Q: How can a small helical protein grip a surface where greasy methionines and aromatic rings lie among charged and polar side chains? The target is an alkaline proteinase inhibitor/outer membrane lipoprotein Omp19 domain-containing protein from Hyphomicrobiales.

Target sequence: MVGSIMAGWAAAGSAAAQSTPPAAAEKLPEKMSGDAIKAAWFDGRPFTALSPDGTGFVMTFTPDGKSSRKPTEKKKGLTSATGFWRAIAEGYCSRWSGQNREKCFNVRPGPDKDTVVVRFGQQMMATWKR

Starting binder: SYTREERREQKRQKKIYKEAKKLMKELKKEAKKRGISARELYELVEDQIPDEIDNYLEFLLGMD

Predicted starting complex, target first:
């Protein structure tokens, strides 16, 4: 089972992993500082996070370093989670329950008003909107 | 709205995200058959997962 899956994924994933980052980094809006991210998003008020396929989560990040998320629609296999976050100079790091390691992200203004795009390195992970 | 290049990248990432969701479901099914957690099985095979798929998959598996 896993061997067949890995063979298919390796081909598709390798092509995707070898793609040039979007539109050269110099064309993207500047990264938000951790202080700016905290002020705009991590004040405990809920916001919507959209995954690349449009799946939505309502998220909160509170000033005490705690986070939570809940799917906007009930779907089998998707449940709520809690976690922790910390700001860094040009982004933030977080770890959700069930994850072994913290991951750090950059946040840049999105194409639509009042949105931001969250990336791991160059890879788009989510769009936040309020 | 996004530029042409950003729209292309968005579509590519959407496909990768869909592949990650498919892998999540397959890992959960296989782990159940083996009597281990999906996280345990993931750890055994993580080094074989392309990075961009793995980044989404790790998020998806963290949702217990």
């Amino acid at each position: 089972m896993v061997g067949s899956i890995m063979a298919g994924w390796a081909a598709a994933g390798s092509a995707a992993a070898q793609s040039t980052p979007p539109a050269a980094a110099e064309k993207l809006p500047e990264k938000m500082s951790g202080d700016a991210i905290k002020a705009a998003w991590f004040d405990g008020r809920p916001f919507t996070a959209l995954s690349p396929d449009g799946t939505g989560f309502v998220m909160t990040f509170t000033p005490d370093g705690k986070s939570s998320r809940k799917p906007t629609e009930k779907k089998k296999g998707l449940t709520s989670a809690t976690g922790f976050w910390r700001a860094i100079a040009e982004g933030y790091c977080s770890r959700w329950s069930g994850q072994n390691r913290e991951k750090c992200f950059n946040v840049r203004p999105g194409p639509d008003k009042d949105t931001v795009v969250v990336r791991f390195g160059q890879q788009m992970m989510a769009t936040w909107k309020r | 709205s996004y530029t042409r290049e950003e729209r292309r990248e968005q579509k590519r990432q959407k496909k990768i995200y869909k592949e990650a969701k498919k892998l999540m479901k397959e890992l959960k099914k296989e782990a159940k058959k083996r009597g281990i957690s999906a996280r345990e099985l993931y750890e055994l095979v993580e080094d074989q997962i392309p990075d961009e798929i793995d980044n989404y998959l790790e998020f998806l598996l963290g949702m217990d």

A: It has to cover nonpolar patches without stranding charges away from water. All structures and binding outcomes here are computer predictions, not measurements. Mutations are always in the binder, and each variant is compared with the incumbent, the best design so far.

Q: Take Y17K, K28Y and P50L. Tyr17 hydrogen-bonds to target Ser51 and lies against Pro52 and Asp53, while the other two only graze the target. What happens?

A: The calculation strongly disfavors this variant and finds no reliable pose. Losing the tyrosine's ring and hydroxyl could be costly, but so could replacing a loop proline.

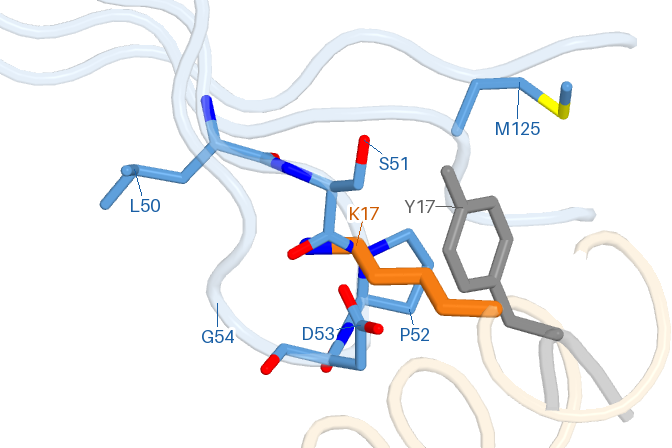
Y17K, laid onto the earlier pose near target Ser51, Pro52 and Asp53, with the old side chain gray, the new one orange and the target's residues blue. The close-ups each come from a single predicted structure, whose polar contacts are dashed; the discussion ignores those that don't recur across predictions.

Q: What about E6R, K14R and F59Y? Glu6 brushes target Leu28, Lys14 rests on target Pro52 and Asp53, and Phe59 on target Phe57 and Arg69.

A: They are predicted to be tolerated, without gain. Arg14 keeps the old contacts, and Tyr59 keeps only target Arg69. Arg6 reaches target Met124 but nears the like charge of Arg119, so gains and losses may cancel.

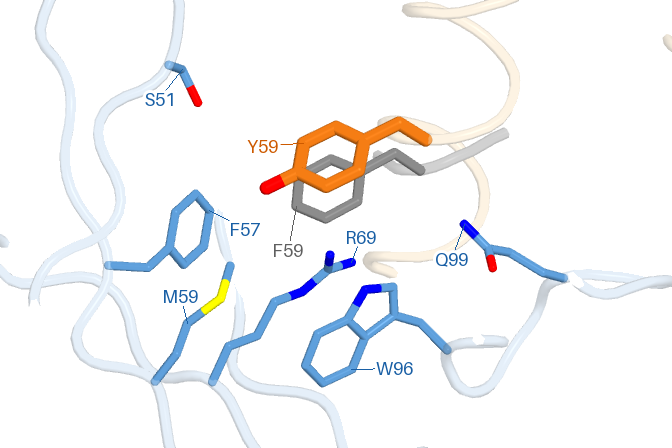
F59Y beside target Phe57, Met59, Arg69 and Trp96.

Q: And E9I with Q10F, where Glu9 touches target Pro22 and Gln10 touches target Met124?

A: The modelled interaction hardly changes. Ile9 meets target Thr20, and Phe10 stays on target Met124. Extra hydrophobicity alone does not seem to be enough.

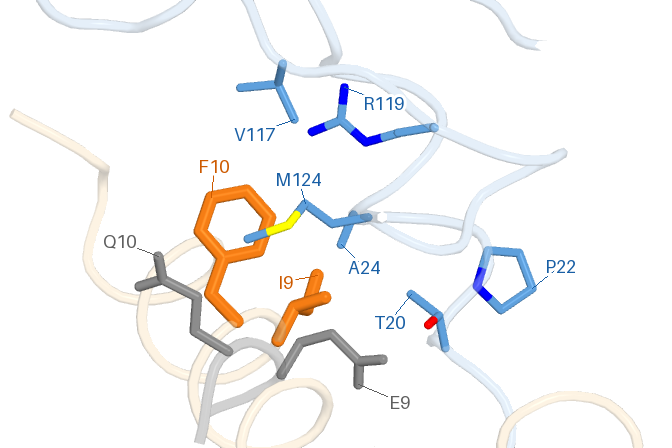
Q10F and E9I near target Thr20, Pro22, Val117 and Met124.

Q: Consider E6R, L23F, Q48H and F59L. Glu6 skims target Leu28, Leu23 sits on target Trp9, Gln48 on target Met6, and Phe59 on target Phe57 and Arg69.

A: This set is expected to hurt badly, and no dependable complex emerges. E6R appeared in a tolerated variant, so suspicion falls on the others, perhaps on crowding at 23 or the lost ring at 59.

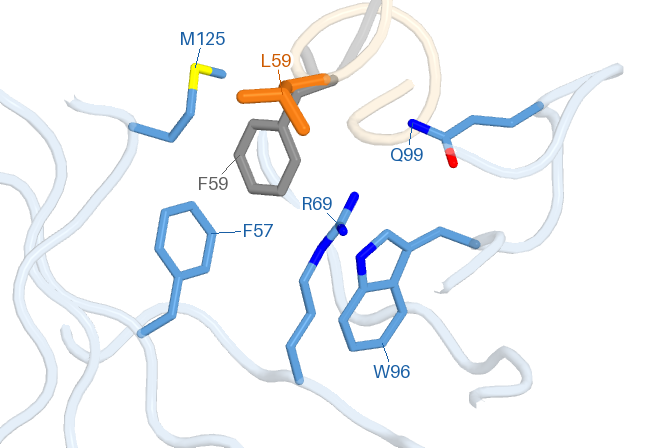
F59L, laid onto the earlier pose near target Phe57, Arg69 and Trp96.

Q: How do E52D, I53F, G62D and M63Q fare? Glu52 bonds through its backbone to target Gln123, Ile53 and Gly62 make glancing contacts, and Met63 lies on target Phe57, Arg69 and Leu78.

A: The variant is predicted to bind much more weakly. Asp52 keeps its bond, Phe53 meets target Ala12 and Gly13, and Asp62 bonds to target Arg69 and Gln99. Gln63 retains only target Phe57, however, and binder Asn55 loses target Lys103 and Met125. The lost packing may outweigh the additions.

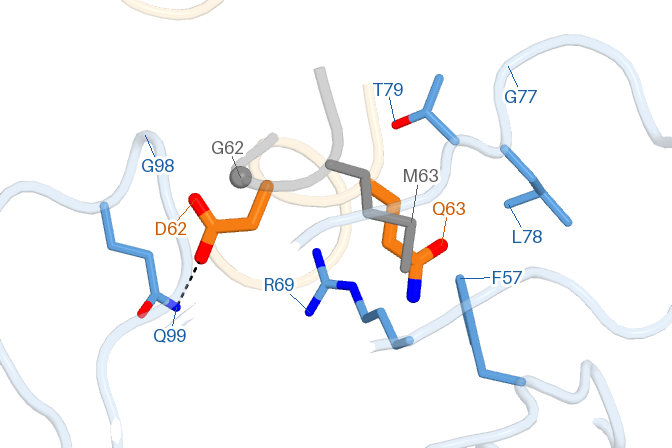
M63Q and G62D near target Phe57, Arg69, Leu78 and Gln99.

Q: Suppose the mutations are Y2L, E26I, P50W and D64H. Tyr2 leans on target Pro111, and the rest scarcely reach the target.

A: They are predicted to be very damaging, leaving the pose uncertain. The old contacts explain little, though Pro50 may shape the binder's loop.

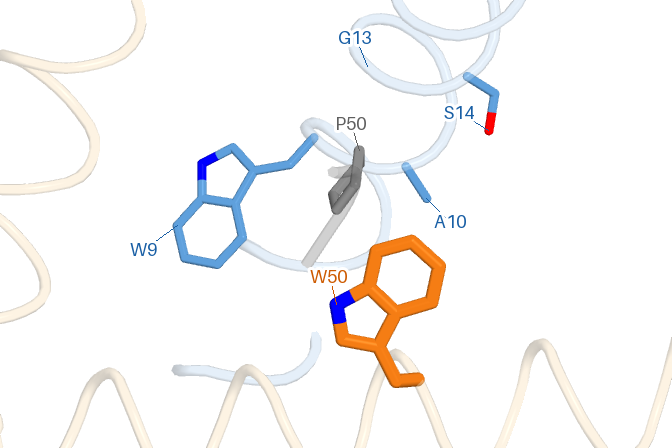
P50W, laid onto the earlier pose near target Trp9, Gly13 and Ser14.

Q: What of L41W and N55R? Leu41 grazes target Val2. Asn55 hydrogen-bonds to target Lys103 and Gln123 and nestles against Phe120 and Met125.

A: The modelled interaction gets far weaker. Trp41 rests on target Val2, and Arg55 keeps the old partners except target Lys103. A positive charge near that lysine may be unwelcome, though the bulky tryptophan could also be responsible.

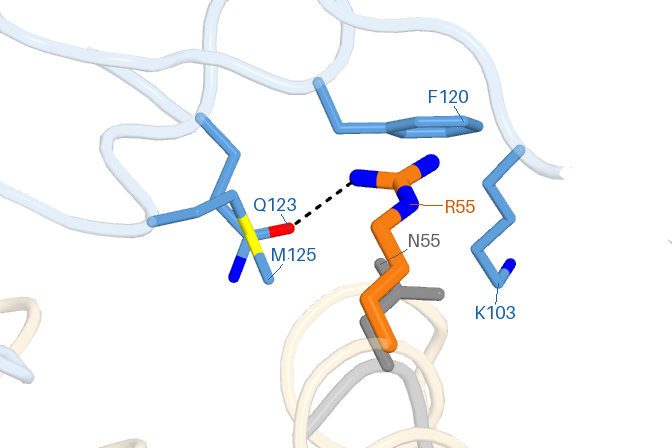
N55R among target Lys103, Phe120, Gln123 and Met125.

Q: And R39T with F59D? Arg39 bonds to the backbone of target Gly98, and Phe59 covers target Phe57 and Arg69.

A: The pair is heavily disfavored, with no trustworthy pose. Aspartate might seem a match for the target's arginine, but it probably cannot replace a ring against an aromatic patch. Threonine is also likely too short for the bond that Arg39 makes.

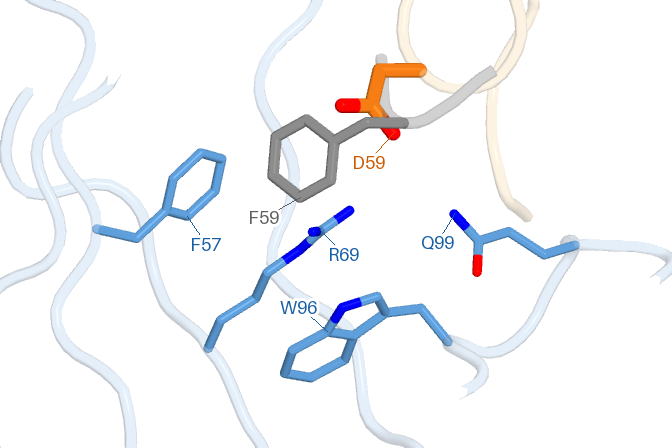
F59D near target Phe57, Arg69 and Trp96.

Q: What about E26K, Y56F and M63Y? Glu26 brushes target Trp9. Tyr56 touches target Pro52, Gln123 and Met125 and bonds to the Met124 backbone. Met63 lies on target Phe57, Arg69 and Leu78.

A: These are expected to help, and the variant becomes the incumbent. Phe56 stays on target Pro52 and Met125, suggesting that the hydroxyl is dispensable. Tyr63 moves onto target Ser97, Gly98 and Gln99, bonding to the last, while Lys26 remains peripheral. Binder Glu6 also gains a salt bridge with target Arg119. No single mutation can take the credit.

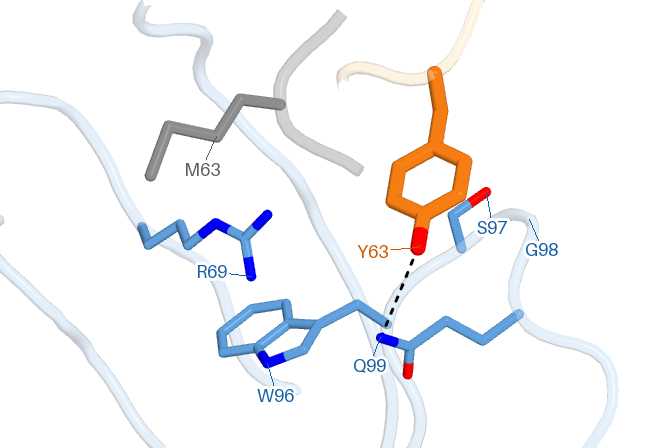
M63Y near target Ser97, Gly98 and Gln99, with the old binder laid onto the new pose.

Q: On that background, how do L23I and V45L do? Leu23 contacts target Trp9, and Val45 contacts target Val2, Met6 and Trp9.

A: The calculation is indifferent. Both new residues withdraw from target Trp9, though Leu45 keeps Val2 and Met6. This helical patch seems to accept modest hydrophobic swaps.

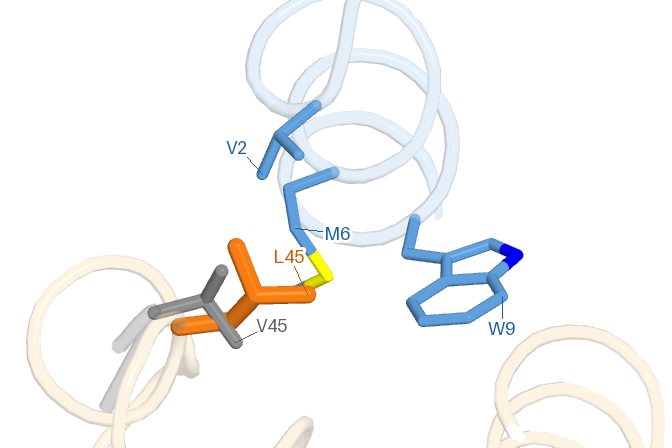
V45L beside target Val2, Met6 and Trp9.

Q: And R12T with L27V? Arg12 skims target Ala16, Ser19 and Thr20, while Leu27 touches target Trp9.

A: Predicted binding stays about level. Neither shorter side chain holds a lasting contact, which suggests that the old ones contribute little.

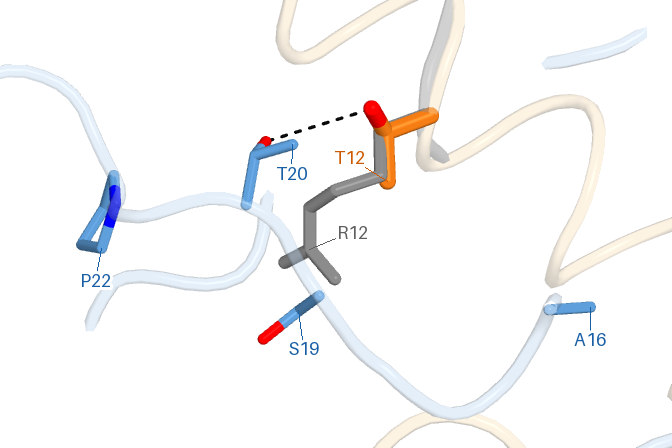
R12T near target Ala16, Ser19 and Thr20.

Q: Take Q13M and E58D. Gln13 lies against target Pro52, Gln123 and Met124, bonding to Gln123. Glu58 touches target Gln99 and forms a salt bridge with Lys103.

A: This variant is predicted to bind more tightly and takes over as incumbent. Met13 keeps the packing without the hydrogen bond, plausibly suiting its proline and methionine neighbors. Asp58 keeps the salt bridge, sits against target Lys103 and adds a bond to Gln99. Either could drive the gain, which comes despite binder Glu6 losing its salt bridge.

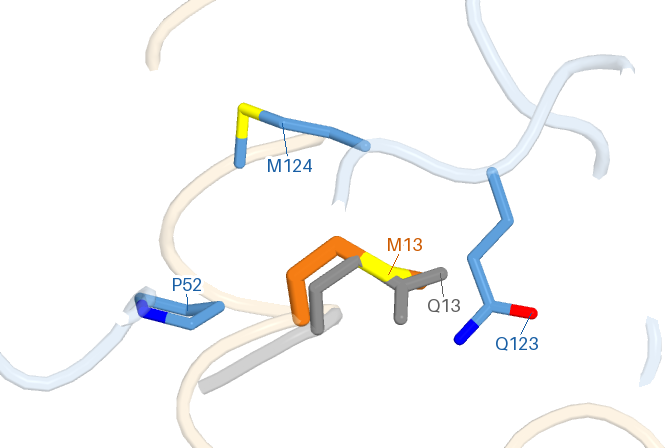
Q13M among target Pro52, Gln123 and Met124.

Q: What follows from K14H and F56S? Lys14 rests on target Pro52 and Asp53, and Phe56 on target Pro52 and Met125.

A: The modelled interaction weakens sharply. His14 bonds to the backbone of target Pro52 and Ser56 to target Gln123, but the ring's packing is gone, as is binder Tyr17's bond to target Ser51. The new hydrogen bonds probably cannot repay the lost nonpolar cover.

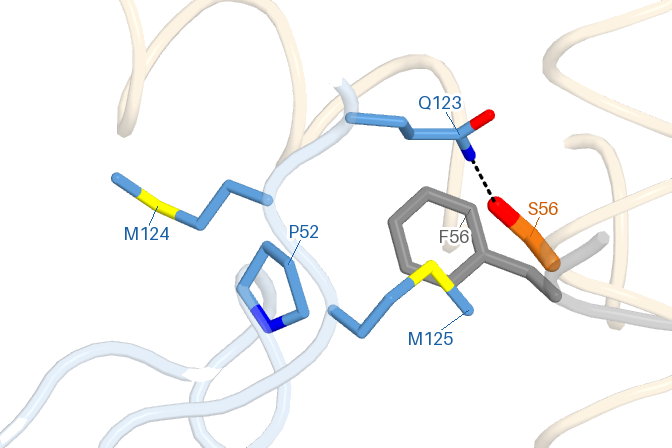
F56S near target Pro52, Gln123 and Met125.

Q: How about K26Q and L27F? Lys26 has no persistent partner, and Leu27 touches target Trp9.

A: They are predicted to make little difference. Gln26 grazes target Ile5, and Phe27 trades target Trp9 for Ile5, apparently an even exchange.

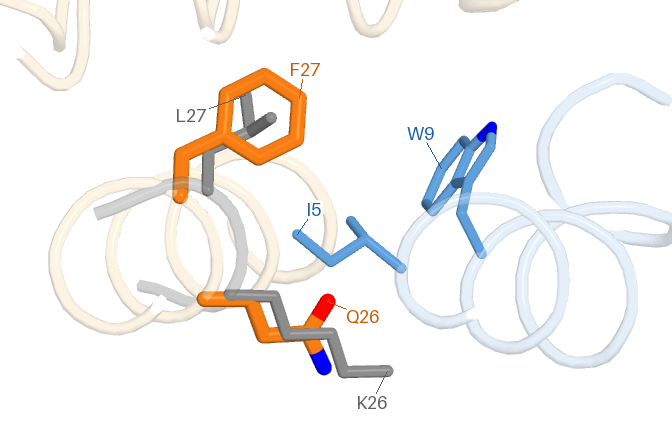
L27F and K26Q beside target Ile5 and Trp9.

Q: And M13W with N55V? Met13 touches target Pro52, Gln123 and Met124. Asn55 lies on target Phe120 and Met125 and bonds to Gln123.

A: The pair is expected to hurt greatly. The pose shifts, Trp13 loses target Pro52, and binder Tyr17's bond to target Ser51 breaks. Val55 still packs but cannot hydrogen-bond to target Gln123. Excess bulk at 13 and lost polarity at 55 are both plausible causes.

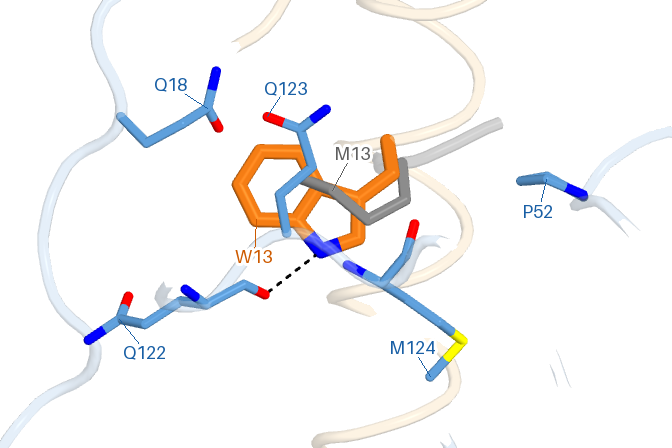
M13W near target Pro52, Gln123 and Met124.

Q: Consider E30Q, I53V, G62H and Y63I. The first three positions touch the target only lightly. Tyr63 lies on target Ala81 and Ser97, pairing backbones with the serine.

A: The calculation disfavors them by a wide margin. Gln30 meets target Ile5 and His62 bonds to target Arg69, but Val53 and Ile63 lose touch and the binder shifts. Loosening the tail's hold may be the cause.

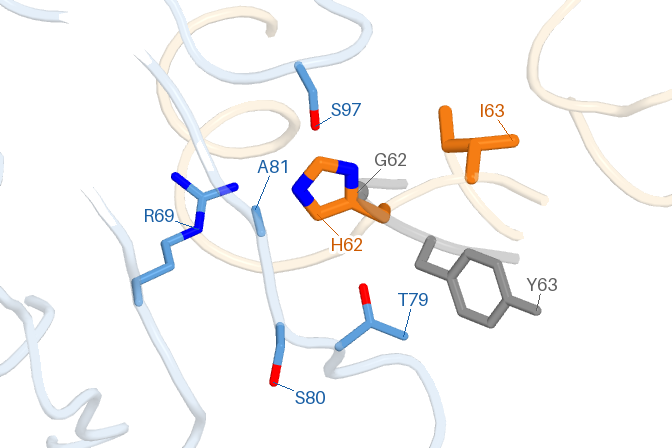
G62H and Y63I near target Arg69, Ala81 and Ser97, with the old binder laid onto the new pose.

Q: What about Q10F, I49L, E52K and G62S? Gln10 touches target Met124, Ile49 has no regular partner, Glu52 bonds through its backbone to target Gln123, and Gly62 skims target Arg69 and the 97–99 loop.

A: The set is predicted to be advantageous, making a new incumbent. Phe10 spans target Val117 and Met124, Leu49 grazes target Trp9, Lys52 keeps the backbone bond, and Ser62's backbone bonds to target Thr79. Binder Glu6 regains target Arg119. Broader nonpolar cover may contribute, but Q10F brought no gain alongside E9I, so its share is uncertain.

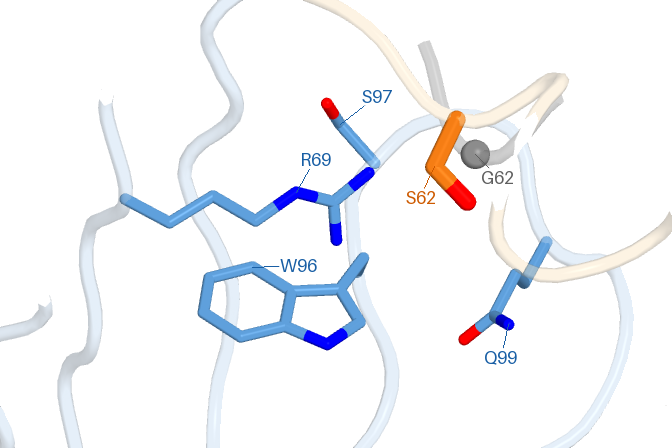
G62S near target Arg69, Trp96, Ser97 and Gln99.

Q: And E9F, L23A, K26S and L27M? Glu9 now forms a salt bridge with target Arg119, and touches Met124 and bonds to its backbone. Leu23 and Leu27 contact target Trp9, while Lys26 is free.

A: Binding is predicted to be far weaker, with no credible pose. Phenylalanine cannot make Glu9's polar bonds, but E9I was tolerated in an earlier background, so shrinking Leu23 may matter as much.

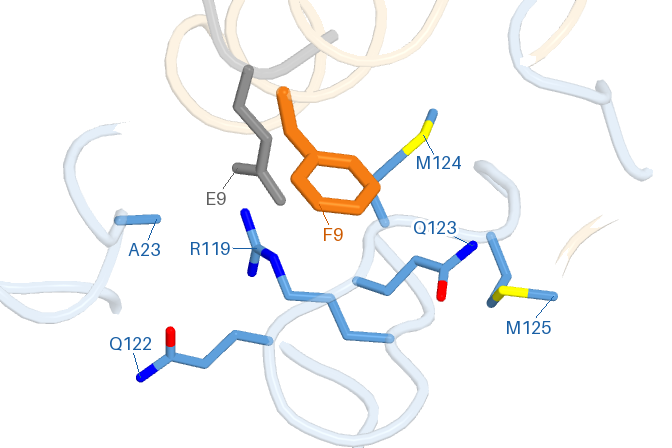
E9F, laid onto the earlier pose near target Arg119 and Met124.

Q: Which design comes out best?

A: The one carrying Q10F, Q13M, E26K, I49L, E52K, Y56F, E58D, G62S and M63Y. It is predicted to bind much more tightly than the start, with a confidently modelled interface.

Final binder: SYTREERREFKRMKKIYKEAKKLMKKLKKEAKKRGISARELYELVEDQLPDKIDNFLDFLLSYD

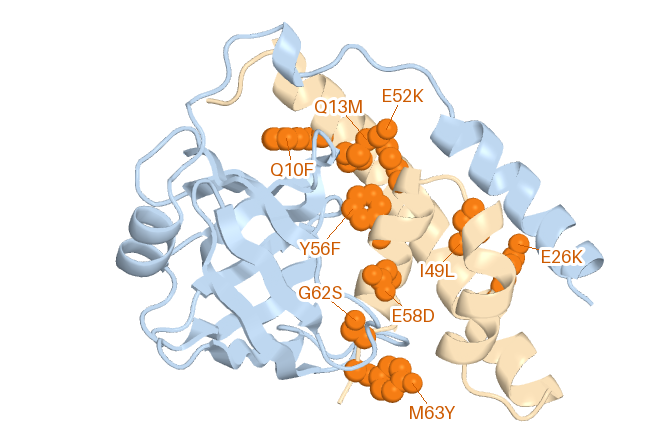
The final complex, with the target pale blue, the binder pale orange and the side chains that differ from the start as orange spheres.

Q: What does this target want from a binder?

A: The predictions favor a nonpolar center, although grouped mutations leave individual roles inferred. Binder Phe10, Met13 and Phe56 cover target Val117, Met124, Pro52 and Met125. An aromatic ring at binder position 59 suits the patch around target Phe57, Arg69 and Trp96, and medium-sized hydrophobic residues at 23 and 45 suit the helix bearing target Trp9.

Around that center, they favor matched polar groups: binder Tyr17 for target Ser51, binder Asn55 and Asp58 for target Lys103, and binder Glu6 and Glu9 for target Arg119. The tail, with Ser62 and Tyr63, offers backbone hydrogen bonds, while positions 12, 26 and 27 look permissive.

They disfavor variants that strip the binder's rings at 17, 56 or 59, replace its Asn55 or Pro50, put tryptophan at 13, or trade nonpolar packing for extra hydrogen bonds.